The binder, a nanobody, covered a mostly helical surface of 3-isopropylmalate dehydratase from a Verrucomicrobiales bacterium, where a hydrophobic patch lay beside several charged side chains. All structures and binding outcomes here came from computational prediction, and none was measured experimentally.

Target sequence: MSRIFEGPVFVVRDNIDTDQIIPAQYLNLVPTIPEEYEKLGSYAMIGLPESLYPARYVAEGEMDSNYPIVVAGRNFGCGSSREHAPISLGSAGCKLVLAESFARIFFRNCVATGELYPCDLTERLCEVLKTGDEVRVDLDPGIVQVKATGAEYAIKPLGEVRPVIDAGGLFNFARESGMIAK

Starting binder: QVKLEESGGGSVQTGGSLRLTCAASGRTDGVYLIGWFRQAPGKEREFVSGIFRSGLIPGYADSVKGRFTISRDNAKNTVDLQMNSLKPEDTAIYYCAAIVLDDEGDELVVDEYWGQGTQVTVSS

Modelled complex:
């Protein structure tokens, strides 16, 4: 299966924390209930400060985003550990986040839930791109191509955890493999 | 590194209940998924139930949904599987298993650990 993703990006900067991604008041939603999973998606990124991010990731009244790709700076997903953070993004239609760096706990929660690919960049794309710019991401070999300019940027390989995200998270990975040793 | 010990297995009649407990010890801070697999005679091992590190997100195989409930107590490093409405088809050796997401240098790796298993037998 190809791991190519295309679409407009939603651009954020540094230190986007888990309250900005999914405020604590929504953590009572149960992701294994389909309607509550959809509601989590409708609240993805709702905690972003409007003064800094006037464009909404999920438009008011919508259940999902027009942005399959998020571009961020340093330390994306910092703050409290919340499986709901990657779940809300994934439910909203996010396929991957391209960031200079991730908080480790958020990265691990992406792997565990399998909701999106957390892709480390070697360069600071959040200052190169603006919300709405079109990119093509090829996870094999790990390239982001800006469609307007043709410029290409490297993505660090996900390594041994890639099969877990490909399976759709630890539950699916365990279900499919019987947790066969790698 | 991580050691898993199961308890609570035994024999029960159809419709009965059992509670399995898995006690985790060692370096448990990296355990992201812990849960239960089972292996019936002549069959391959299959996933039964698991629960994420937070204790907030359980998962179940279709064959046990609504009958089994998993819970996690991070203070005690235990995971319990409450098995209700047991059927003869639930007869198996039940294994506790843990997936650890761990750093090996600058790369995240997946390790897995297994208990020795506990027998559950459901008679007609």

Residues were numbered sequentially along each chain, without an antibody numbering scheme. Swapped residues belong to the binder, and the partners they touched belong to the target. Each design was built on and compared with the reference, the best design up to that point.

The first design changed leucine 33 to methionine in CDR1 and proline 58 to threonine in CDR2. Leu33 had packed against Leu170 and Phe171, while Pro58 had grazed Thr32 and Phe171. Predicted affinity rose sharply, and this became the reference. Both new residues kept the same partners, and binder Tyr32 gained a hydrogen bond to target Asn109. Flexible methionine may have fitted the hydrophobic patch better, though neither swap was tested alone.

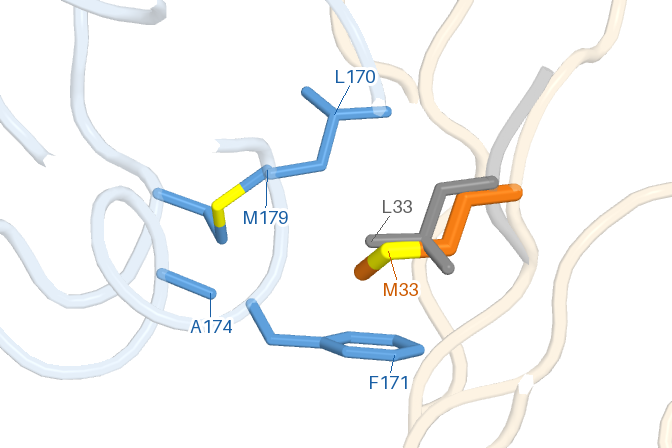
Leucine 33 to methionine, with the old side chain in gray, the new one in orange, and target residues including Leu170 and Phe171 in blue. Only one of the repeated predictions is pictured each time, with dashes for its possible hydrogen bonds; only those that persist from model to model count as bonds in the text.

Valine 109 to leucine lengthened a CDR3 side chain that rested on Glu160. The design scored level with the reference and was set aside. Leucine touched the same glutamate, which probably offered little to an extra carbon.

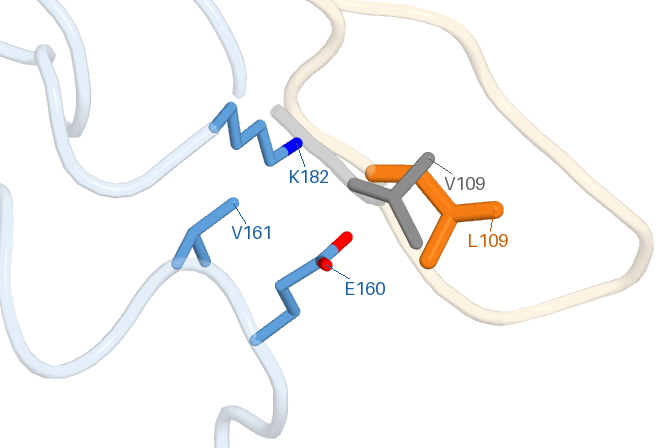
Valine 109 to leucine, near target Glu160 and Val161.

Tyrosine 32 to glycine came with leucine 56 to asparagine in CDR2. Tyr32 had packed on Arg108, Asn109 and Ala112 besides making its hydrogen bond; Leu56 had brushed Glu83 and His84. Predicted affinity held steady, and the reference stayed. Both replacements made only glancing contact, but binder Phe52 and Leu101 gained packing, perhaps compensating for the missing ring.

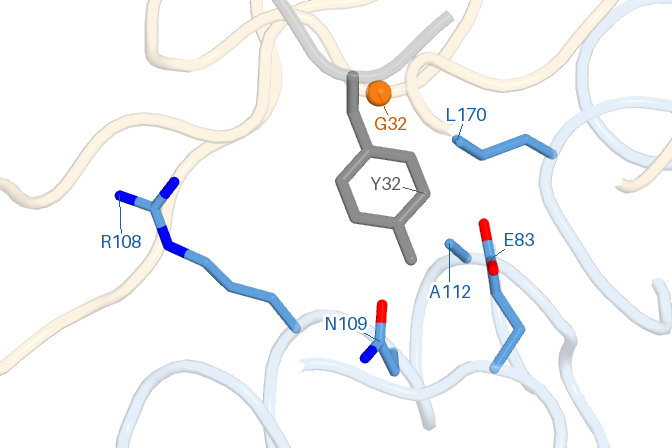
Tyrosine 32 to glycine, near target Arg108, Asn109 and Ala112.

Glutamate 104 to isoleucine altered a CDR3 residue with no steady target contact. The modelled interface improved, and the swap entered the reference. Isoleucine made no steady contact either, but binder Asp106 gained a backbone hydrogen bond to target Lys156, and binder Glu107 no longer sat near the like charge of target Glu160. The previous valine 109 swap had produced those same shifts without benefit, so they did not fully explain the gain.

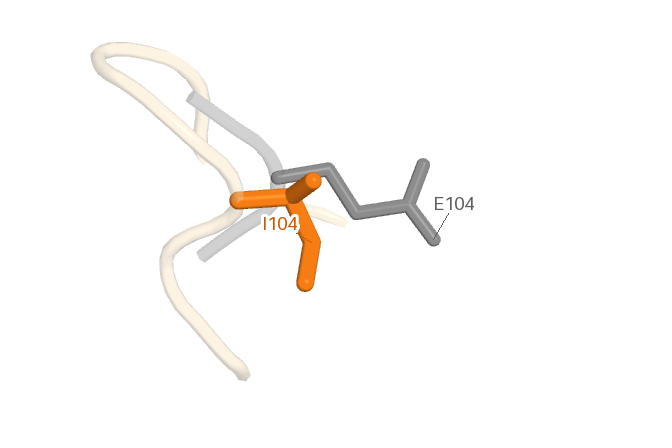
Glutamate 104 to isoleucine, with no target residue close enough to draw.

Two CDR3 swaps followed, leucine 108 to glutamine and glutamate 112 to leucine. Leu108 had packed against Phe107, Arg108, Val111 and Val161; Glu112 had hydrogen-bonded to the backbone of Ile180 and Ala181. The design scored below the reference and was dropped. Gln108 lost Phe107 and Val111, while Leu112 moved onto Met179. A polar amide plausibly suited that largely hydrophobic site poorly, though the two effects were not separated.

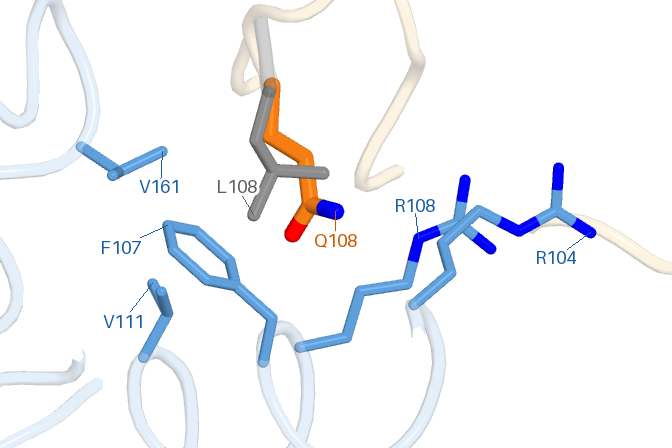
Leucine 108 to glutamine, near target Phe107, Val111 and Val161.

In CDR2, glycine 50 to tyrosine was paired with phenylalanine 52 to lysine. Gly50 had lain just within reach of Phe171, and Phe52 had packed on Glu83, Ala112, Leu170 and Phe171. Predicted affinity fell steeply, and the pair was rejected. The binder could not be placed reliably, so new contacts were unknown. Crowding at position 50 or a charge against the hydrophobic patch could each have been responsible.

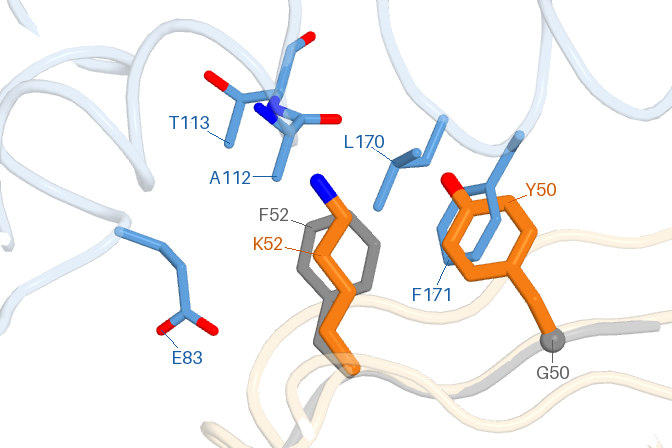
Glycine 50 to tyrosine and phenylalanine 52 to lysine, laid onto the earlier pose near target Leu170 and Phe171.

Phenylalanine 52 to leucine and glutamate 112 to aspartate shortened the residues facing the Phe171 patch and the Ile180 backbone, respectively. The modelled interface was about as good as before, and the reference stood. Leu52 kept every partner except Ala112, while Asp112 traded the backbone bonds for contact with Met179. An aromatic ring thus seemed dispensable at position 52.

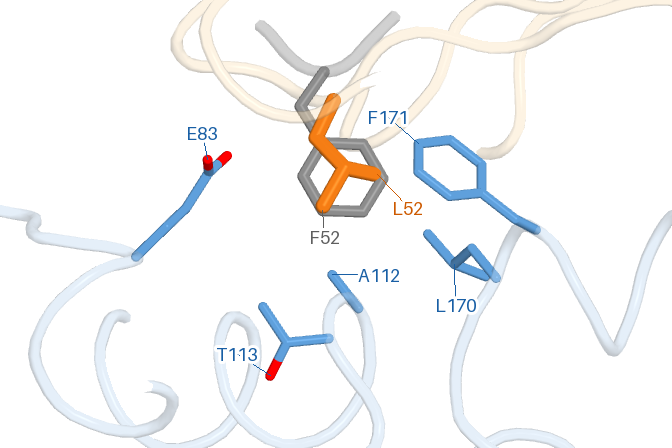
Phenylalanine 52 to leucine, near target Glu83, Leu170 and Phe171.

Another design combined tyrosine 32 to leucine, at the Asn109 hydrogen bond, with leucine 56 to tyrosine, at the fringe near Glu83 and His84. It scored far below the reference and was discarded. Leu32 packed on Arg108, Val111 and Leu170, Tyr56 only skimmed Glu83, and binder Leu108 lost two partners. Since glycine had been tolerated at 32, disturbed packing seemed a likelier cause than the lost hydrogen bond.

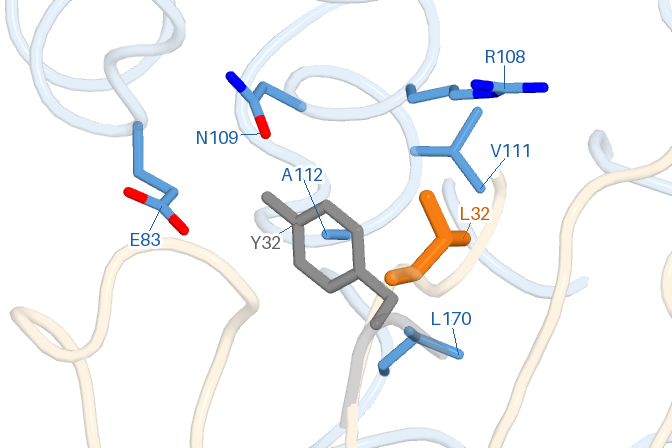
Tyrosine 32 to leucine, near target Arg108, Val111 and Leu170.

Isoleucine 57 to phenylalanine in CDR2 accompanied valine 109 to arginine. Ile57 had touched Pro31, Glu83 and Phe171, and Val109 had grazed Glu160. Predicted affinity was essentially unchanged, so neither was kept. Phe57 added Thr32 and Ile87, and Arg109 lay against Glu160 without a salt bridge. Binder Phe47 and Phe52 each lost a contact, possibly cancelling any gain.

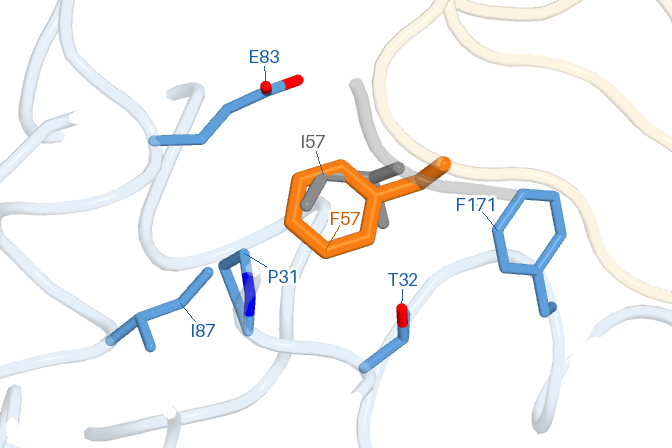
Isoleucine 57 to phenylalanine, near target Pro31, Thr32 and Ile87.

Glycine 50 to valine was tried with aspartate 106 to threonine in CDR3. Gly50 had bordered Phe171, and Asp106 had held Lys156 through a salt bridge and a backbone hydrogen bond. The modelled interface deteriorated severely, and the design was abandoned. No dependable binding arrangement emerged. Both designs that enlarged Gly50 had ended this way, suggesting little room there, although each carried a second swap.

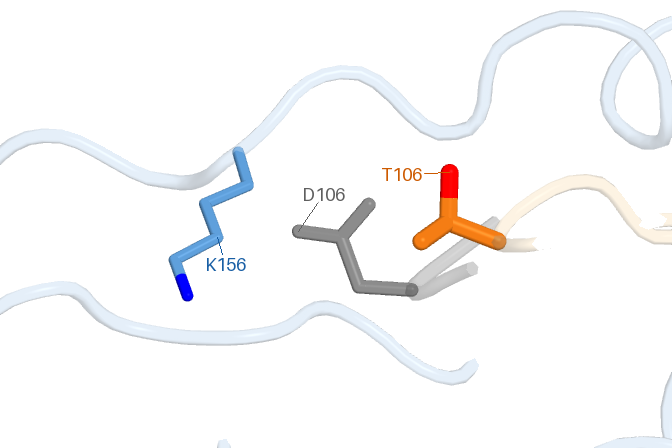
Aspartate 106 to threonine, near target Lys156.

Isoleucine 99 to leucine reshaped a CDR3 residue that packed on Leu170 and Ile180. This swap was expected to reduce affinity and was not retained. Leu99 kept only Leu170, and the backbone bond from binder Asp106 to target Lys156 disappeared. The different branching may have shifted the loop.

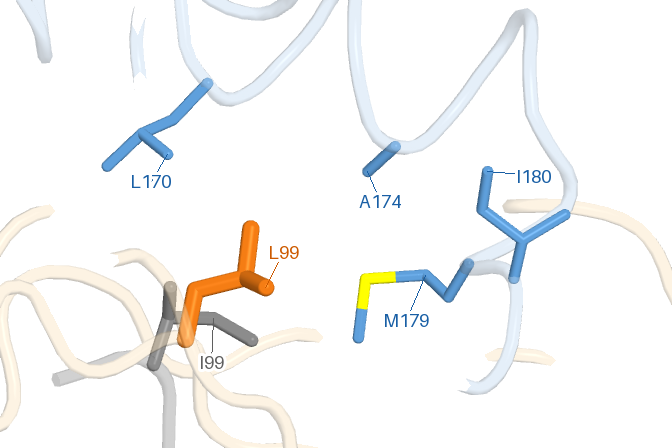
Isoleucine 99 to leucine, near target Leu170 and Ile180.

Isoleucine 51 to methionine in CDR2 came with aspartate 103 to tyrosine in CDR3. Ile51 had scarcely reached Phe171, whereas Asp103 had formed salt bridges with Arg104 and Arg108. The design scored on a par with the reference, which remained. Met51 stayed peripheral, Tyr103 packed on Arg104, and binder Gly105 gained a backbone hydrogen bond to that arginine. These contacts may have offset the lost salt bridges.

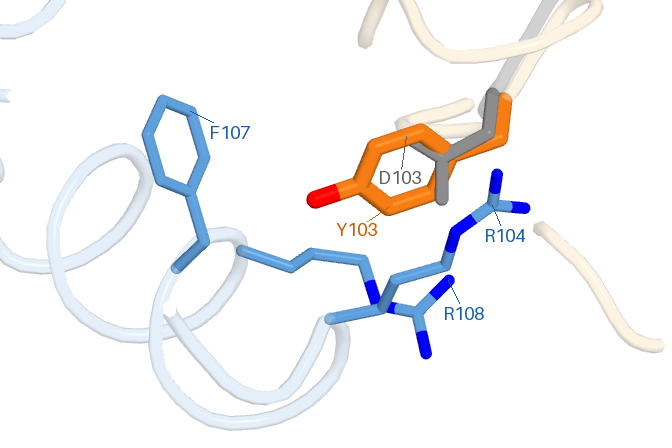
Aspartate 103 to tyrosine, near target Arg104 and Arg108.

Phenylalanine 52 to methionine, on the Leu170 and Phe171 patch, was combined with leucine 56 to isoleucine, beside Glu83 and His84. Predicted affinity fell, and both were left behind. Met52 lost Glu83 and Leu170, which leucine had preserved, and Ile56 lightly touched Pro31 and His84. Thinner coverage of the patch was one possible cause, but position 56 could also have contributed.

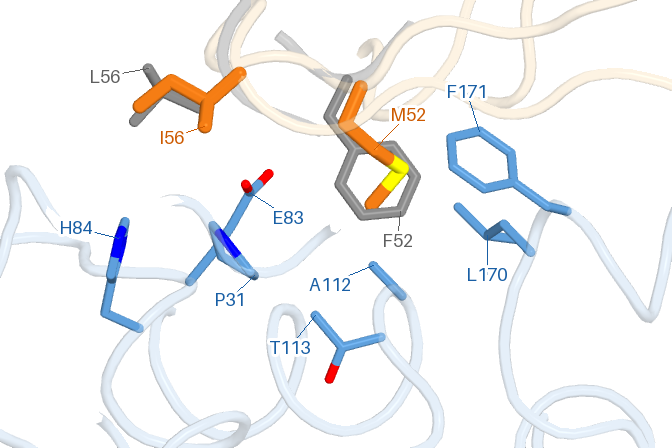
Phenylalanine 52 to methionine and leucine 56 to isoleucine, near target Glu83, His84, Leu170 and Phe171.

Valine 110 to leucine and glutamate 112 to valine changed two CDR3 residues that had contacted Ile180, the glutamate also bonding to its backbone and that of Ala181. Together they were expected to enhance affinity, and the design became the reference. Leu110 lightly touched Val161, Val164, Leu170 and Phe173, while Val112 packed on Met179. Broader hydrophobic coverage probably helped, though neither swap could be credited alone.

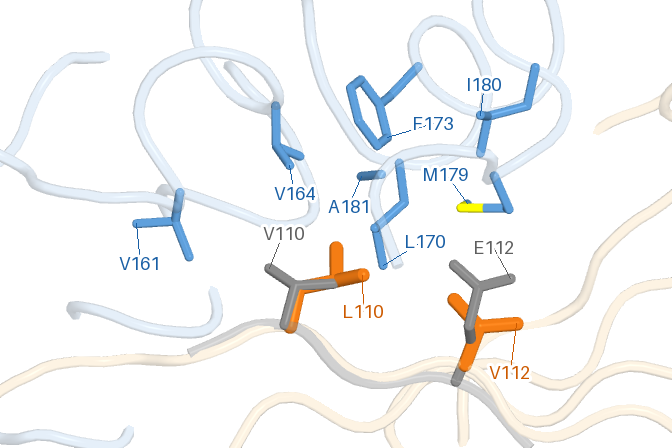
Valine 110 to leucine and glutamate 112 to valine, near target Val161, Val164, Phe173 and Met179.

Tyrosine 32 to serine removed the ring lying on Arg108, Asn109 and Ala112, while isoleucine 99 to tyrosine enlarged a residue now touching Leu170 and Met179. Predicted affinity barely moved, and the reference was kept. Ser32 only brushed Leu170, and Tyr99 packed on Leu170 and Ala174. As with glycine at 32, binder Phe52 and Leu101 gained contacts that may have compensated.

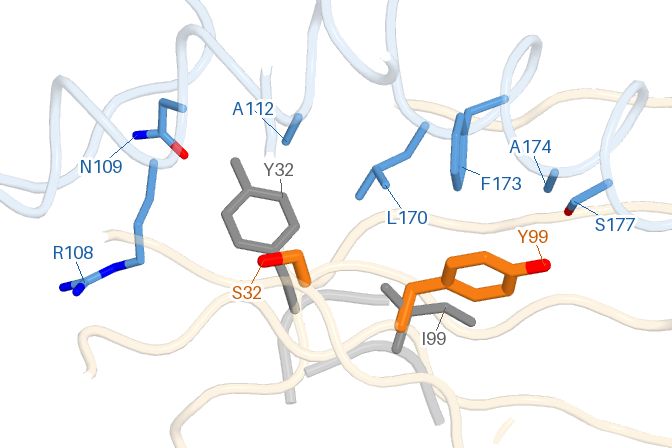
Tyrosine 32 to serine and isoleucine 99 to tyrosine, near target Asn109, Leu170 and Ala174.

Tyrosine 32 to glutamine, on its own, replaced the hydrogen-bond partner of Asn109. The design scored alongside the reference and was not adopted. Gln32 preserved that bond and packed on Ala112 and Leu170, again suggesting that the ring was optional.

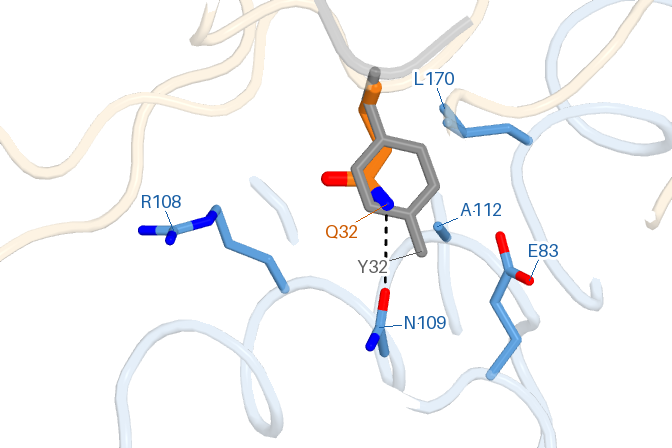
Tyrosine 32 to glutamine, near target Asn109, Ala112 and Leu170.

Leucine 101 to alanine trimmed a CDR3 side chain lying against Arg108. Predicted affinity fell drastically, and leucine stayed. Alanine still touched Arg108, so the contacts did not account for the loss. Leucine's bulk may have filled space at the interface or braced the loop.

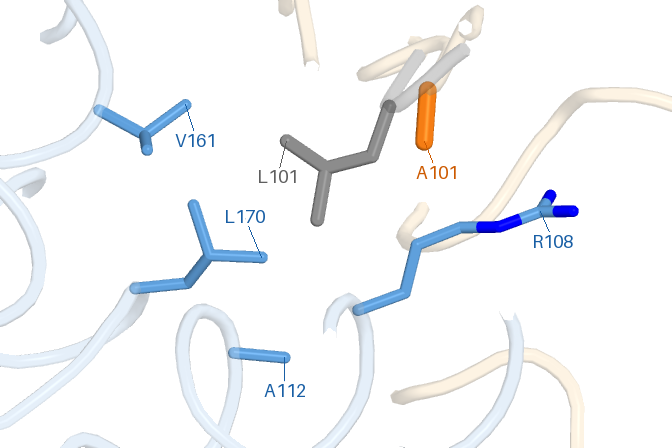
Leucine 101 to alanine, near target Arg108, Ala112 and Leu170.

Isoleucine 99 to threonine put a smaller, polar residue against Leu170 and Met179. The modelled interface neither improved nor deteriorated appreciably, leaving the reference in place. Thr99 kept Leu170, and binder Phe47 regained target Phe171. With threonine and tyrosine tolerated but leucine penalized, neither size nor hydrophobicity explained this position.

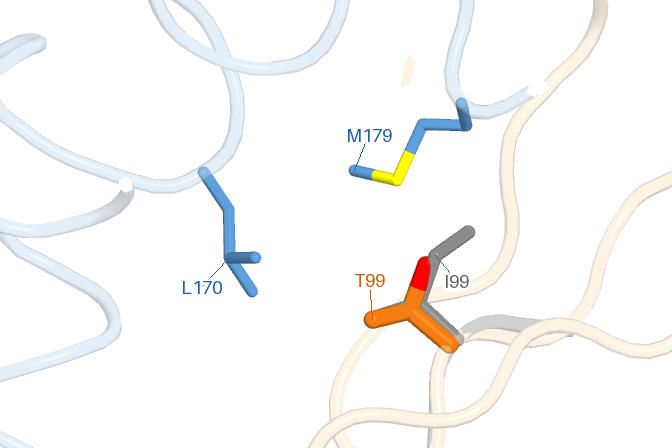
Isoleucine 99 to threonine, near target Leu170 and Met179.

The best design overall carried five swaps: leucine 33 to methionine, proline 58 to threonine, glutamate 104 to isoleucine, valine 110 to leucine and glutamate 112 to valine. It scored far above the starting binder, with a confidently predicted interface.

Final binder: QVKLEESGGGSVQTGGSLRLTCAASGRTDGVYMIGWFRQAPGKEREFVSGIFRSGLITGYADSVKGRFTISRDNAKNTVDLQMNSLKPEDTAIYYCAAIVLDDIGDELVLDVYWGQGTQVTVSS

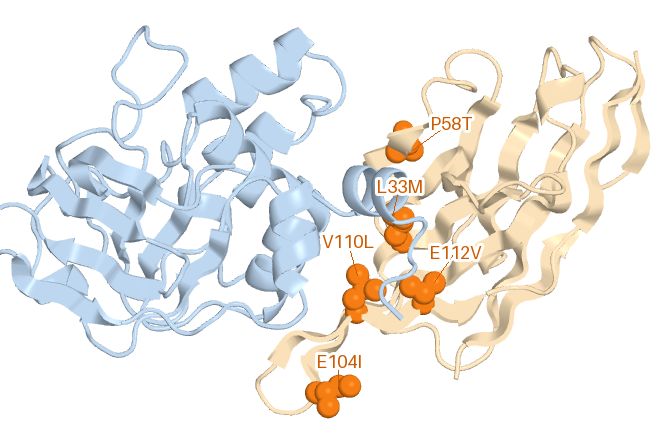
The final complex, with the target in pale blue, the binder in pale orange and the swapped side chains as orange spheres.

The predictions favored hydrophobic coverage of target Leu170, Phe171 and Met179. On the binder, that meant methionine at 33 (tested with Thr58), phenylalanine or leucine at 52, and leucine at 110 with valine at 112, supported by framework Phe37 and Trp114. Around target Arg108, they favored leucine at binder positions 101 and 108, with the clearest evidence for 101. Polar contacts appeared more negotiable: binder position 32 tolerated glycine, serine or glutamine, and the salt bridges of Asp103 could be traded for packing. The predictions argued against alanine at 101 and leucine at 99. Less certainly, because these came in pairs, they also disfavored enlarging Gly50, lysine or methionine at 52, glutamine at 108, threonine at 106, tyrosine or isoleucine at 56, and leucine at 32.